# Fitting a minibinder to a HEPN domain protein

The binder covers a patch of helices and a long loop, rich in proline, serine and arginine, on a SAV-6107-like HEPN domain-containing protein from Micrococcales.

Target sequence: MTAAHLRRPPISVAVLDLLGRSHATLESACRSTDASERFRDAHLGALRAAAALVAARTTPSPRSRPRSVWQVLPVVAPELGEWAAFFAACSRQRSVMDRGGHISVRQADDLLRQAEMFLEIVQDQLGVPQTIALPQSITPVRSRVAGA

Starting binder, 67 residues: MRYKDLSKKEKEKVFKRYAKEQIKKHGMTPEEFKKLVEDGDKDYFEYGIEYLYNEKNPKKIKEILKE

Modelled complex:
């Protein structure tokens, strides 16, 4: 008996790249001064983390209908189903924002916190060393900063 | 030629062709696929392109880029 049956396939460059993009996007969300931008970046950061986990656990098939990562995630990681439902709902909230709906600073900050937790969970499940912690203080949101 | 090594314009061309084929093959509307891309799923689809075109059909990218 060799250790080969206990080894996972090596984590691909694509999976590591998706994790890196997730981390970078969440850092951008932390530094943002606009609530809508923060919300969008936090959601995108979480989506990229989910994509990394899905990419690590599945092989793409030409037979598979394209689906949201939030529909695929519960299949490959049932323990993350509530996370998938939560972030899928954020996609619908983005549509409201696009039609002039308001996003509060509290909503953006809460999503960012959830996205940070989710990235850590994904990294732990993949056995990837924890990345450098994201900034703990969030830049305060400011209105109309770029217009001047 | 690997997808990840393509320029931004070349990636856009390959991705557009991938989207067109997926829409046709699975009976999607363009709006359904566009919504997935707008929700950020593009990075997930690009991973699928790398696997399918780099490993399963390595000449596909050159064919698409020719026209």

All structures here are computed, so every effect on binding is a prediction, not a measurement. Each round makes swaps in the template, the best binder so far, and is compared with it.

## Along the target's long loop

Q: Round 1 swaps Met28 to Ser, Phe33 to Pro and Glu50 to Trp. What happens?

A: Predicted affinity decreases, and the template stays. The binder's Met28 and Phe33 both rest against target Pro66, whereas Ser28 only grazes the loop and Pro33 has no steady contact. Trp50 gains target Ala14. Uncovering Pro66 or putting proline in a helix could be costly, but the swaps are not separated.

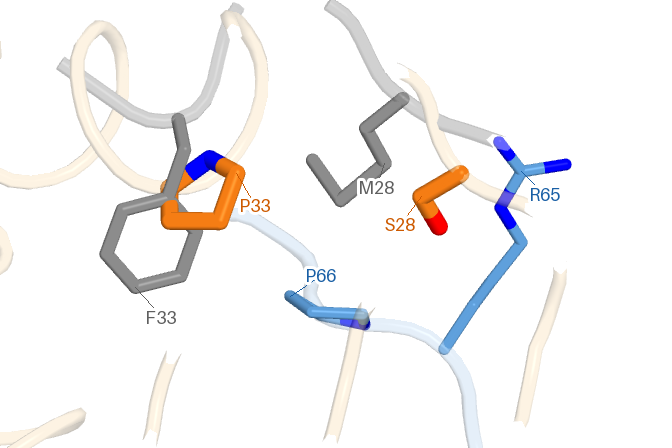
Met28 to Ser and Phe33 to Pro near target Arg65 and Pro66, with old side chains gray, new ones orange and target residues blue. In every panel, a dashed line is a polar contact in that particular model; the text counts only contacts that most of the models share.

Q: Round 2 changes His26 to Tyr, in the first helix. How does it fare?

A: The swap is predicted to weaken binding and is dropped. Histidine lies along target Arg63 through Pro66 and hydrogen-bonds to the backbone of Ser64. Tyrosine keeps much of this and adds a bond to the Arg63 backbone, so the contacts do not explain the decline.

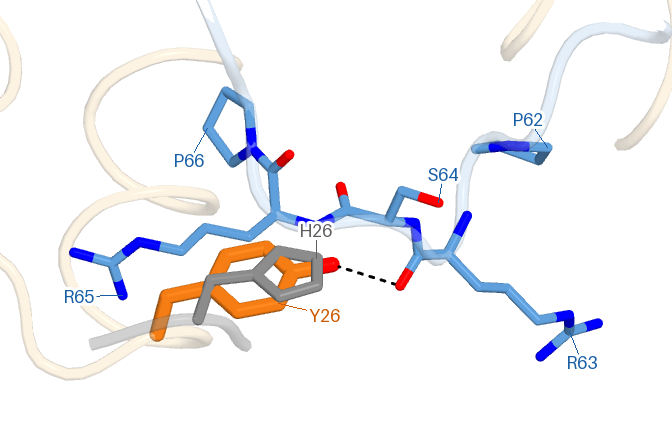
His26 to Tyr beside target Pro62 through Pro66.

Q: What comes of Gly48 to Leu with Leu52 to His in round 3?

A: The modelled interaction gets stronger, and both swaps enter the template. In the binder's third helix, Leu48 settles against target Pro60, which glycine hardly reaches. His52 spans target Pro60, Ser61 and Pro62, where leucine meets only Pro62. Fuller coverage of the loop may help, as may replacing a helical glycine.

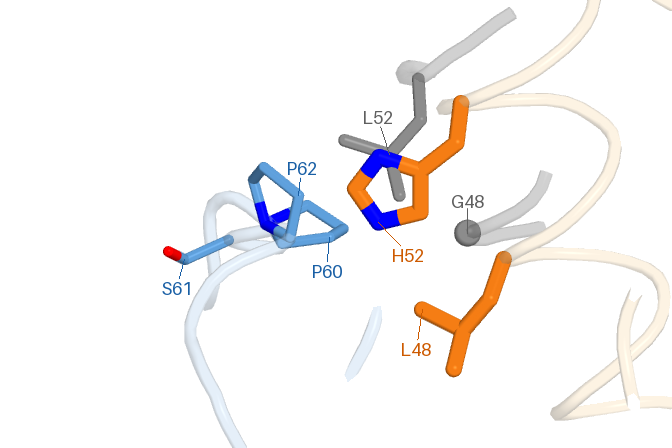
Gly48 to Leu and Leu52 to His beside target Pro60, Ser61 and Pro62.

## Where the loop meets the helices

Q: Round 4 combines Glu38 to Pro, Asp41 to His and Tyr47 to Trp. What follows?

A: This variant is far less likely to bind, by the model, and is discarded. In the template, the backbone of Glu38 bonds to target Arg94, Asp41 has shifted onto target Leu44 and Leu47, and Tyr47 covers target Ala14, Leu18, Ala55 and Pro60. The variant cannot be placed reliably, leaving the responsible swap unknown.

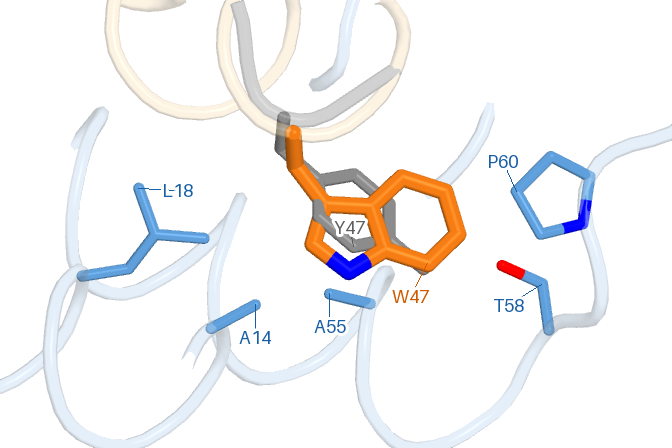
Tyr47 to Trp, laid onto the earlier design's pose, near target Ala14, Leu18, Ala55 and Pro60.

Q: Round 5 swaps Asp41 to Asn. What is the effect?

A: Predicted affinity increases greatly, and Asn41 joins the template. Aspartate sits against target Leu44 and Leu47, an unfavorable setting for a charge. Asparagine instead lies on target Ser68 and hydrogen-bonds to the Val69 backbone. The starting design's aspartate makes these contacts too, so the advantage probably lies in making them without burying a charge.

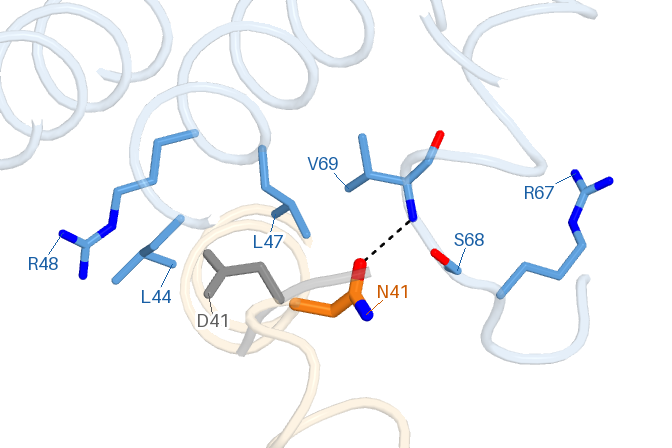
Asp41 to Asn among target Leu44, Leu47, Ser68 and Val69.

Q: What does Leu48 to Ala do in round 6?

A: Predicted affinity is about the same, and the template keeps leucine. Alanine still reaches target Pro60, while the binder's Tyr51 picks up target Thr59. A methyl group seems sufficient here.

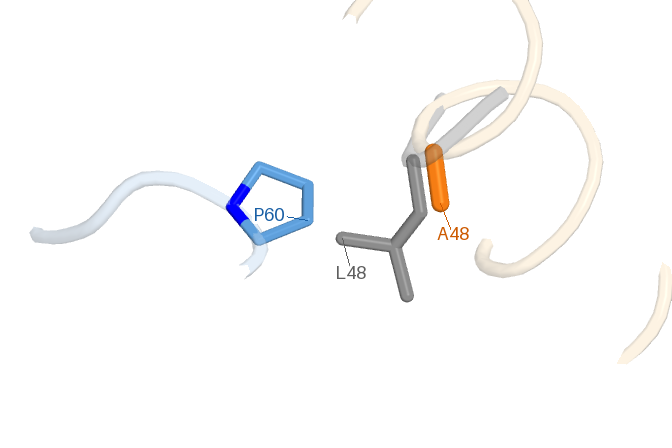
Leu48 to Ala next to target Pro60.

Q: Round 7 pairs Leu36 to Met with Phe45 to Trp. How does binding respond?

A: The pair is expected to reduce affinity sharply and is rejected. Met36 retains leucine's contacts with target Arg67 and Ser68, and Trp45 stays on target Pro66. However, the binder's Phe33 loses Pro66 and its His52 loses target Ser61. The longer or bulkier side chains may disturb the fit around the loop.

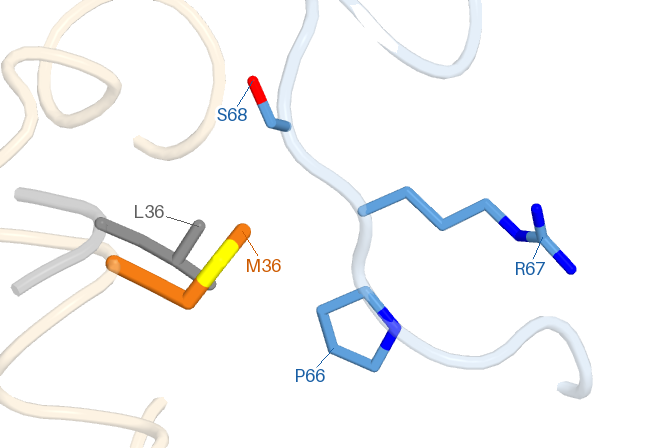
Leu36 to Met beside target Pro66, Arg67 and Ser68.

Q: Round 8 tries Lys25 to Gln and Asn41 to Asp. What results?

A: The modelled interaction gets much weaker, so the template stands. The contacts give no explanation: Gln25 keeps lysine's bond to the target Pro62 backbone, and Asp41 keeps asparagine's contacts with target Ser68 and Val69. Round 5 points to the restored charge, though Gln25 may contribute.

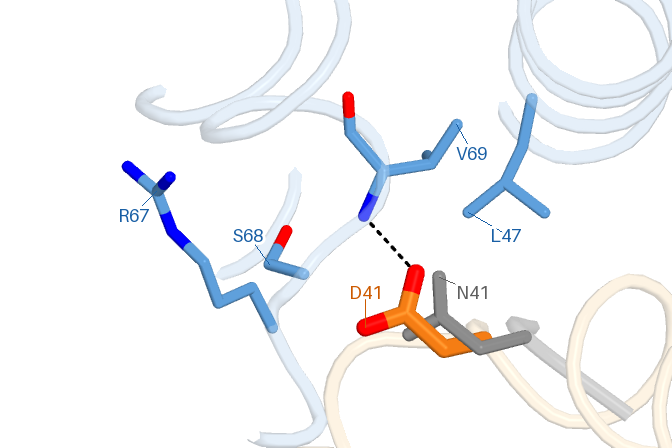
Asn41 to Asp near target Leu47, Arg67, Ser68 and Val69.

## The two ends of the interface

Q: What do Gln22 to His, Lys35 to Arg and Asp39 to Phe bring in round 9?

A: They are predicted to weaken binding severely, and none is kept. In the template, Gln22 touches target Pro66, Lys35 brushes target Ser95, and Asp39 lightly meets target His43, Leu47, Ser91 and Arg94. The variant has no dependable placement. Replacing an acid near arginine with a bulky ring is one possible cause.

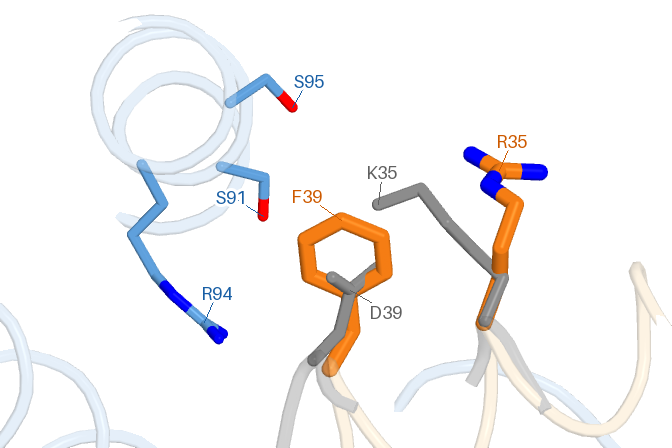
Asp39 to Phe and Lys35 to Arg, laid onto the earlier design's pose, near target Ser91, Arg94 and Ser95.

Q: Round 10 makes Gln22 to Arg, Glu38 to Asp and His52 to Leu. Where does that lead?

A: The design is more likely to bind, by the model, and becomes the template. Arg22 keeps target Pro66 and reaches the backbones of Pro62 and Ser64, whose carbonyls suit its hydrogen-bond donors. The binder's Lys25 gives up its own bond to Pro62. Asp38 loses the backbone bond to target Arg94, while Leu52 matches histidine's coverage of target Pro60 through Pro62. No swap can take sole credit.

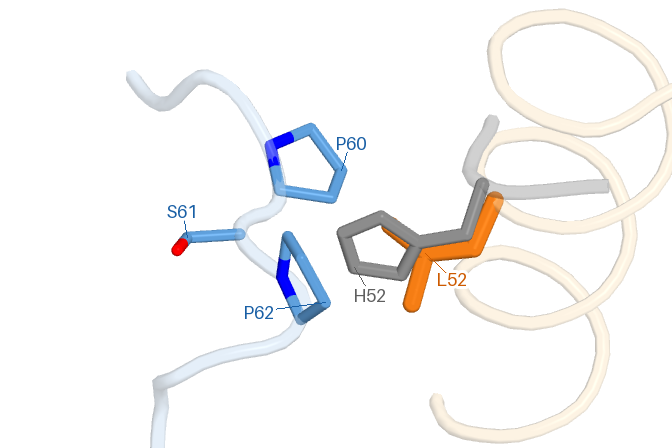
His52 to Leu beside target Pro60, Ser61 and Pro62.

## Around the third helix

Q: Round 11 swaps Arg22 to Tyr and Tyr47 to Phe. What is the outcome?

A: Predicted affinity decreases steeply, and the template is unchanged. Tyr22 touches target Pro62 and Pro66 but lacks arginine's hydrogen bonds, although the binder's Lys25 regains its bond to Pro62. Phe47 keeps tyrosine's contacts with target Ala14, Leu18, Ala55 and Pro60. Either the ring at 22 or the missing hydroxyl at 47 could be responsible.

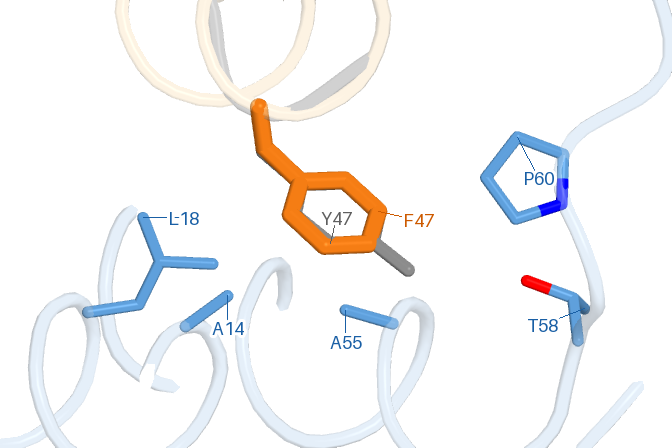
Tyr47 to Phe among target Ala14, Leu18, Ala55 and Pro60.

Q: How do Tyr47 to Trp and Leu48 to Ala fare in round 12?

A: The modelled interaction holds roughly steady, and neither is adopted. Trp47 trades target Ala14 and Leu18 for Thr58 and Thr59 while keeping Ala55 and Pro60. Ala48, like leucine, meets target Pro60. Tryptophan is thus tolerated beside alanine and need not be the cause of round 4's result.

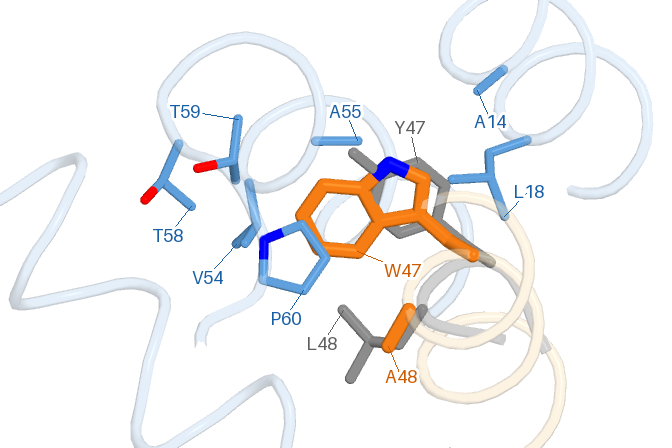
Tyr47 to Trp and Leu48 to Ala near target Ala14, Leu18, Ala55 and Thr58 through Pro60.

Q: Round 13 changes Lys59 to Glu, in the fourth helix. What happens?

A: Predicted affinity hardly moves, and lysine stays. Neither side chain contacts the target steadily, which probably explains why reversing the charge matters so little.

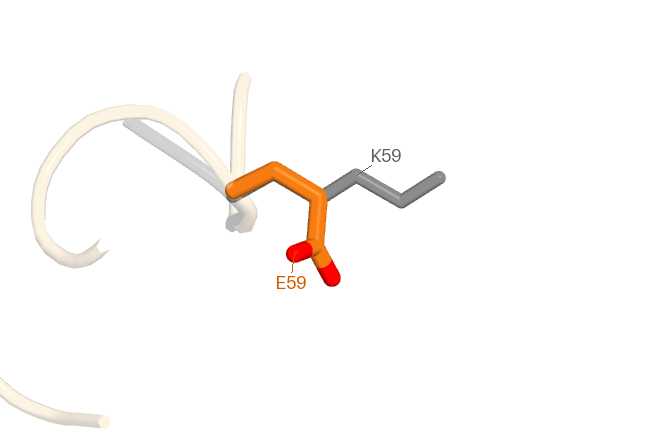
Lys59 to Glu, with no target residue close enough to draw.

Q: What about Tyr44 to His in round 14?

A: The variant is about as likely to bind, by the model, and tyrosine remains. Tyr44 covers target Ala51, Val54 and Val69, while the smaller histidine keeps only Val69. The binder's Tyr47 also loses target Leu18. Full coverage of this nonpolar patch appears optional.

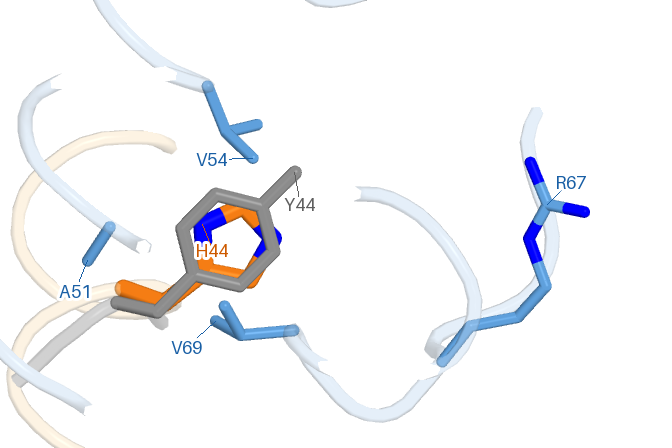
Tyr44 to His near target Ala51, Val54 and Val69.

Q: Round 15 swaps Asn41 to Lys. How does it compare?

A: Lysine is expected to reduce affinity greatly and is rejected. It leaves target Ser68 and the Val69 backbone for target Leu44 and Leu47. The binder's Asp39 also loses its backbone bond to target Arg94, and its Phe45 loses target Pro66. With round 5, this suggests that neither charge suits the site.

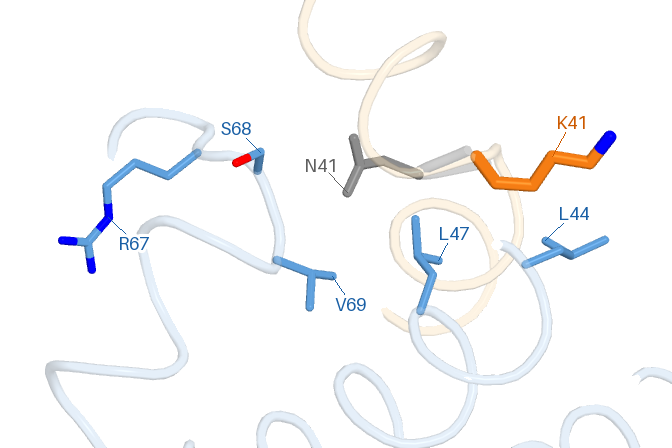
Asn41 to Lys among target Leu44, Leu47, Ser68 and Val69.

## Near the target's arginines

Q: Round 16 changes Asp38 to Phe, in the second helix. What follows?

A: The modelled interaction gets far weaker, and aspartate stays. Asp38 only skims target Arg94, yet the variant has no reliable binding position. So faint a contact cannot readily explain this. Perhaps the acid helps shape the binder or complements the target's positive charge.

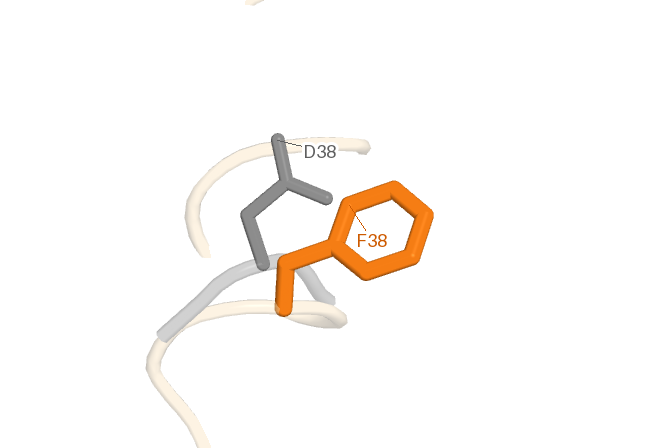
Asp38 to Phe, laid onto the earlier design's pose, with no target residue close enough to draw.

Q: Round 17 combines Arg22 to Ala, Phe45 to Leu and Lys56 to Glu. What is the effect?

A: Predicted affinity is essentially unchanged, as is the template. Ala22 keeps only target Pro66, Leu45 loosens phenylalanine's contact with that proline, and position 56 has no steady contact before or after. The binder's Lys25 again bonds to target Pro62. Arginine's bonds seem dispensable in this combination, so their loss may not explain round 11.

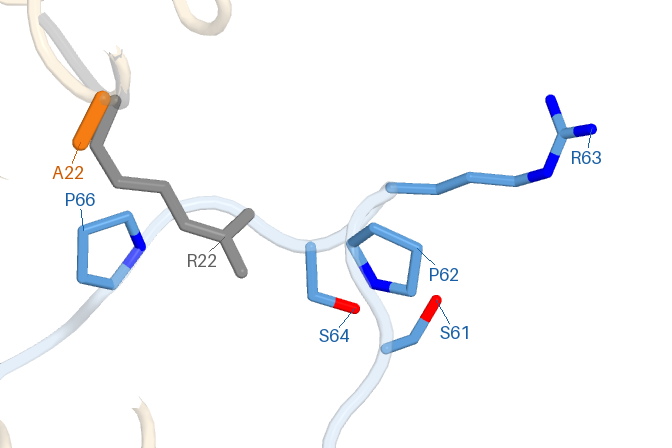
Arg22 to Ala beside target Pro62, Ser64 and Pro66.

Q: What does Asp43 to Glu do in round 18?

A: It is predicted to weaken binding and is dropped. Both acids form salt bridges with target Arg21 and Arg48. With glutamate, however, the binder's Glu46 loses its bridge to Arg21 and its Asp39 loses the backbone bond to target Arg94. The extra length may unsettle these neighbors.

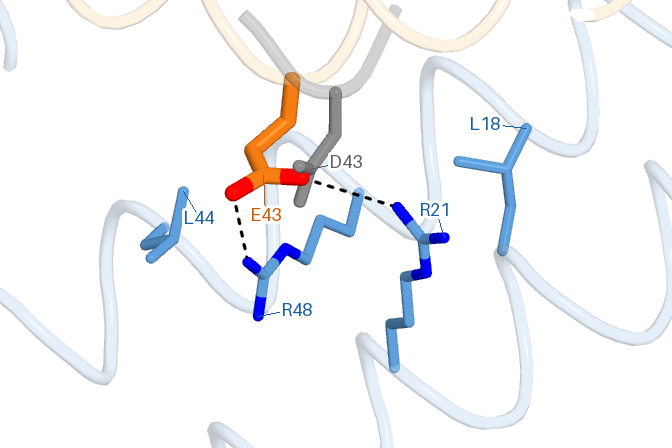
Asp43 to Glu near target Arg21 and Arg48.

## The whole interface

The best design comes from round 10 and is far more likely to bind than the start, by the model. It carries Gln22 to Arg, Glu38 to Asp, Asp41 to Asn and Gly48 to Leu, with position 52 back at leucine.

Final sequence: MRYKDLSKKEKEKVFKRYAKERIKKHGMTPEEFKKLVDDGNKDYFEYLIEYLYNEKNPKKIKEILKE

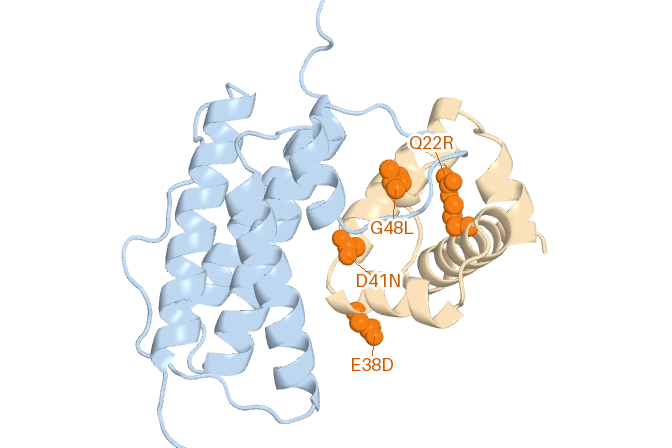
The final complex, with the target pale blue, the binder pale orange and side chains that differ from the start as orange spheres.

The predictions most clearly favor neutral asparagine at binder position 41, bonding to the target Val69 backbone, and short aspartate at 43, bridging target Arg21 and Arg48. Along the target's loop, they favor histidine at 26 and retaining the binder's Met28, Phe33 and Leu36 around Pro66, though those three are varied only in combinations.

Target Pro60 is served by tyrosine at binder position 47 (or tryptophan, with alanine at 48), leucine or alanine at 48, and leucine or histidine at 52. Positions 22, 44 and 59 allow some freedom. The predictions argue against a charge at 41, tyrosine at 26, glutamate at 43 and phenylalanine in place of the acid at 38.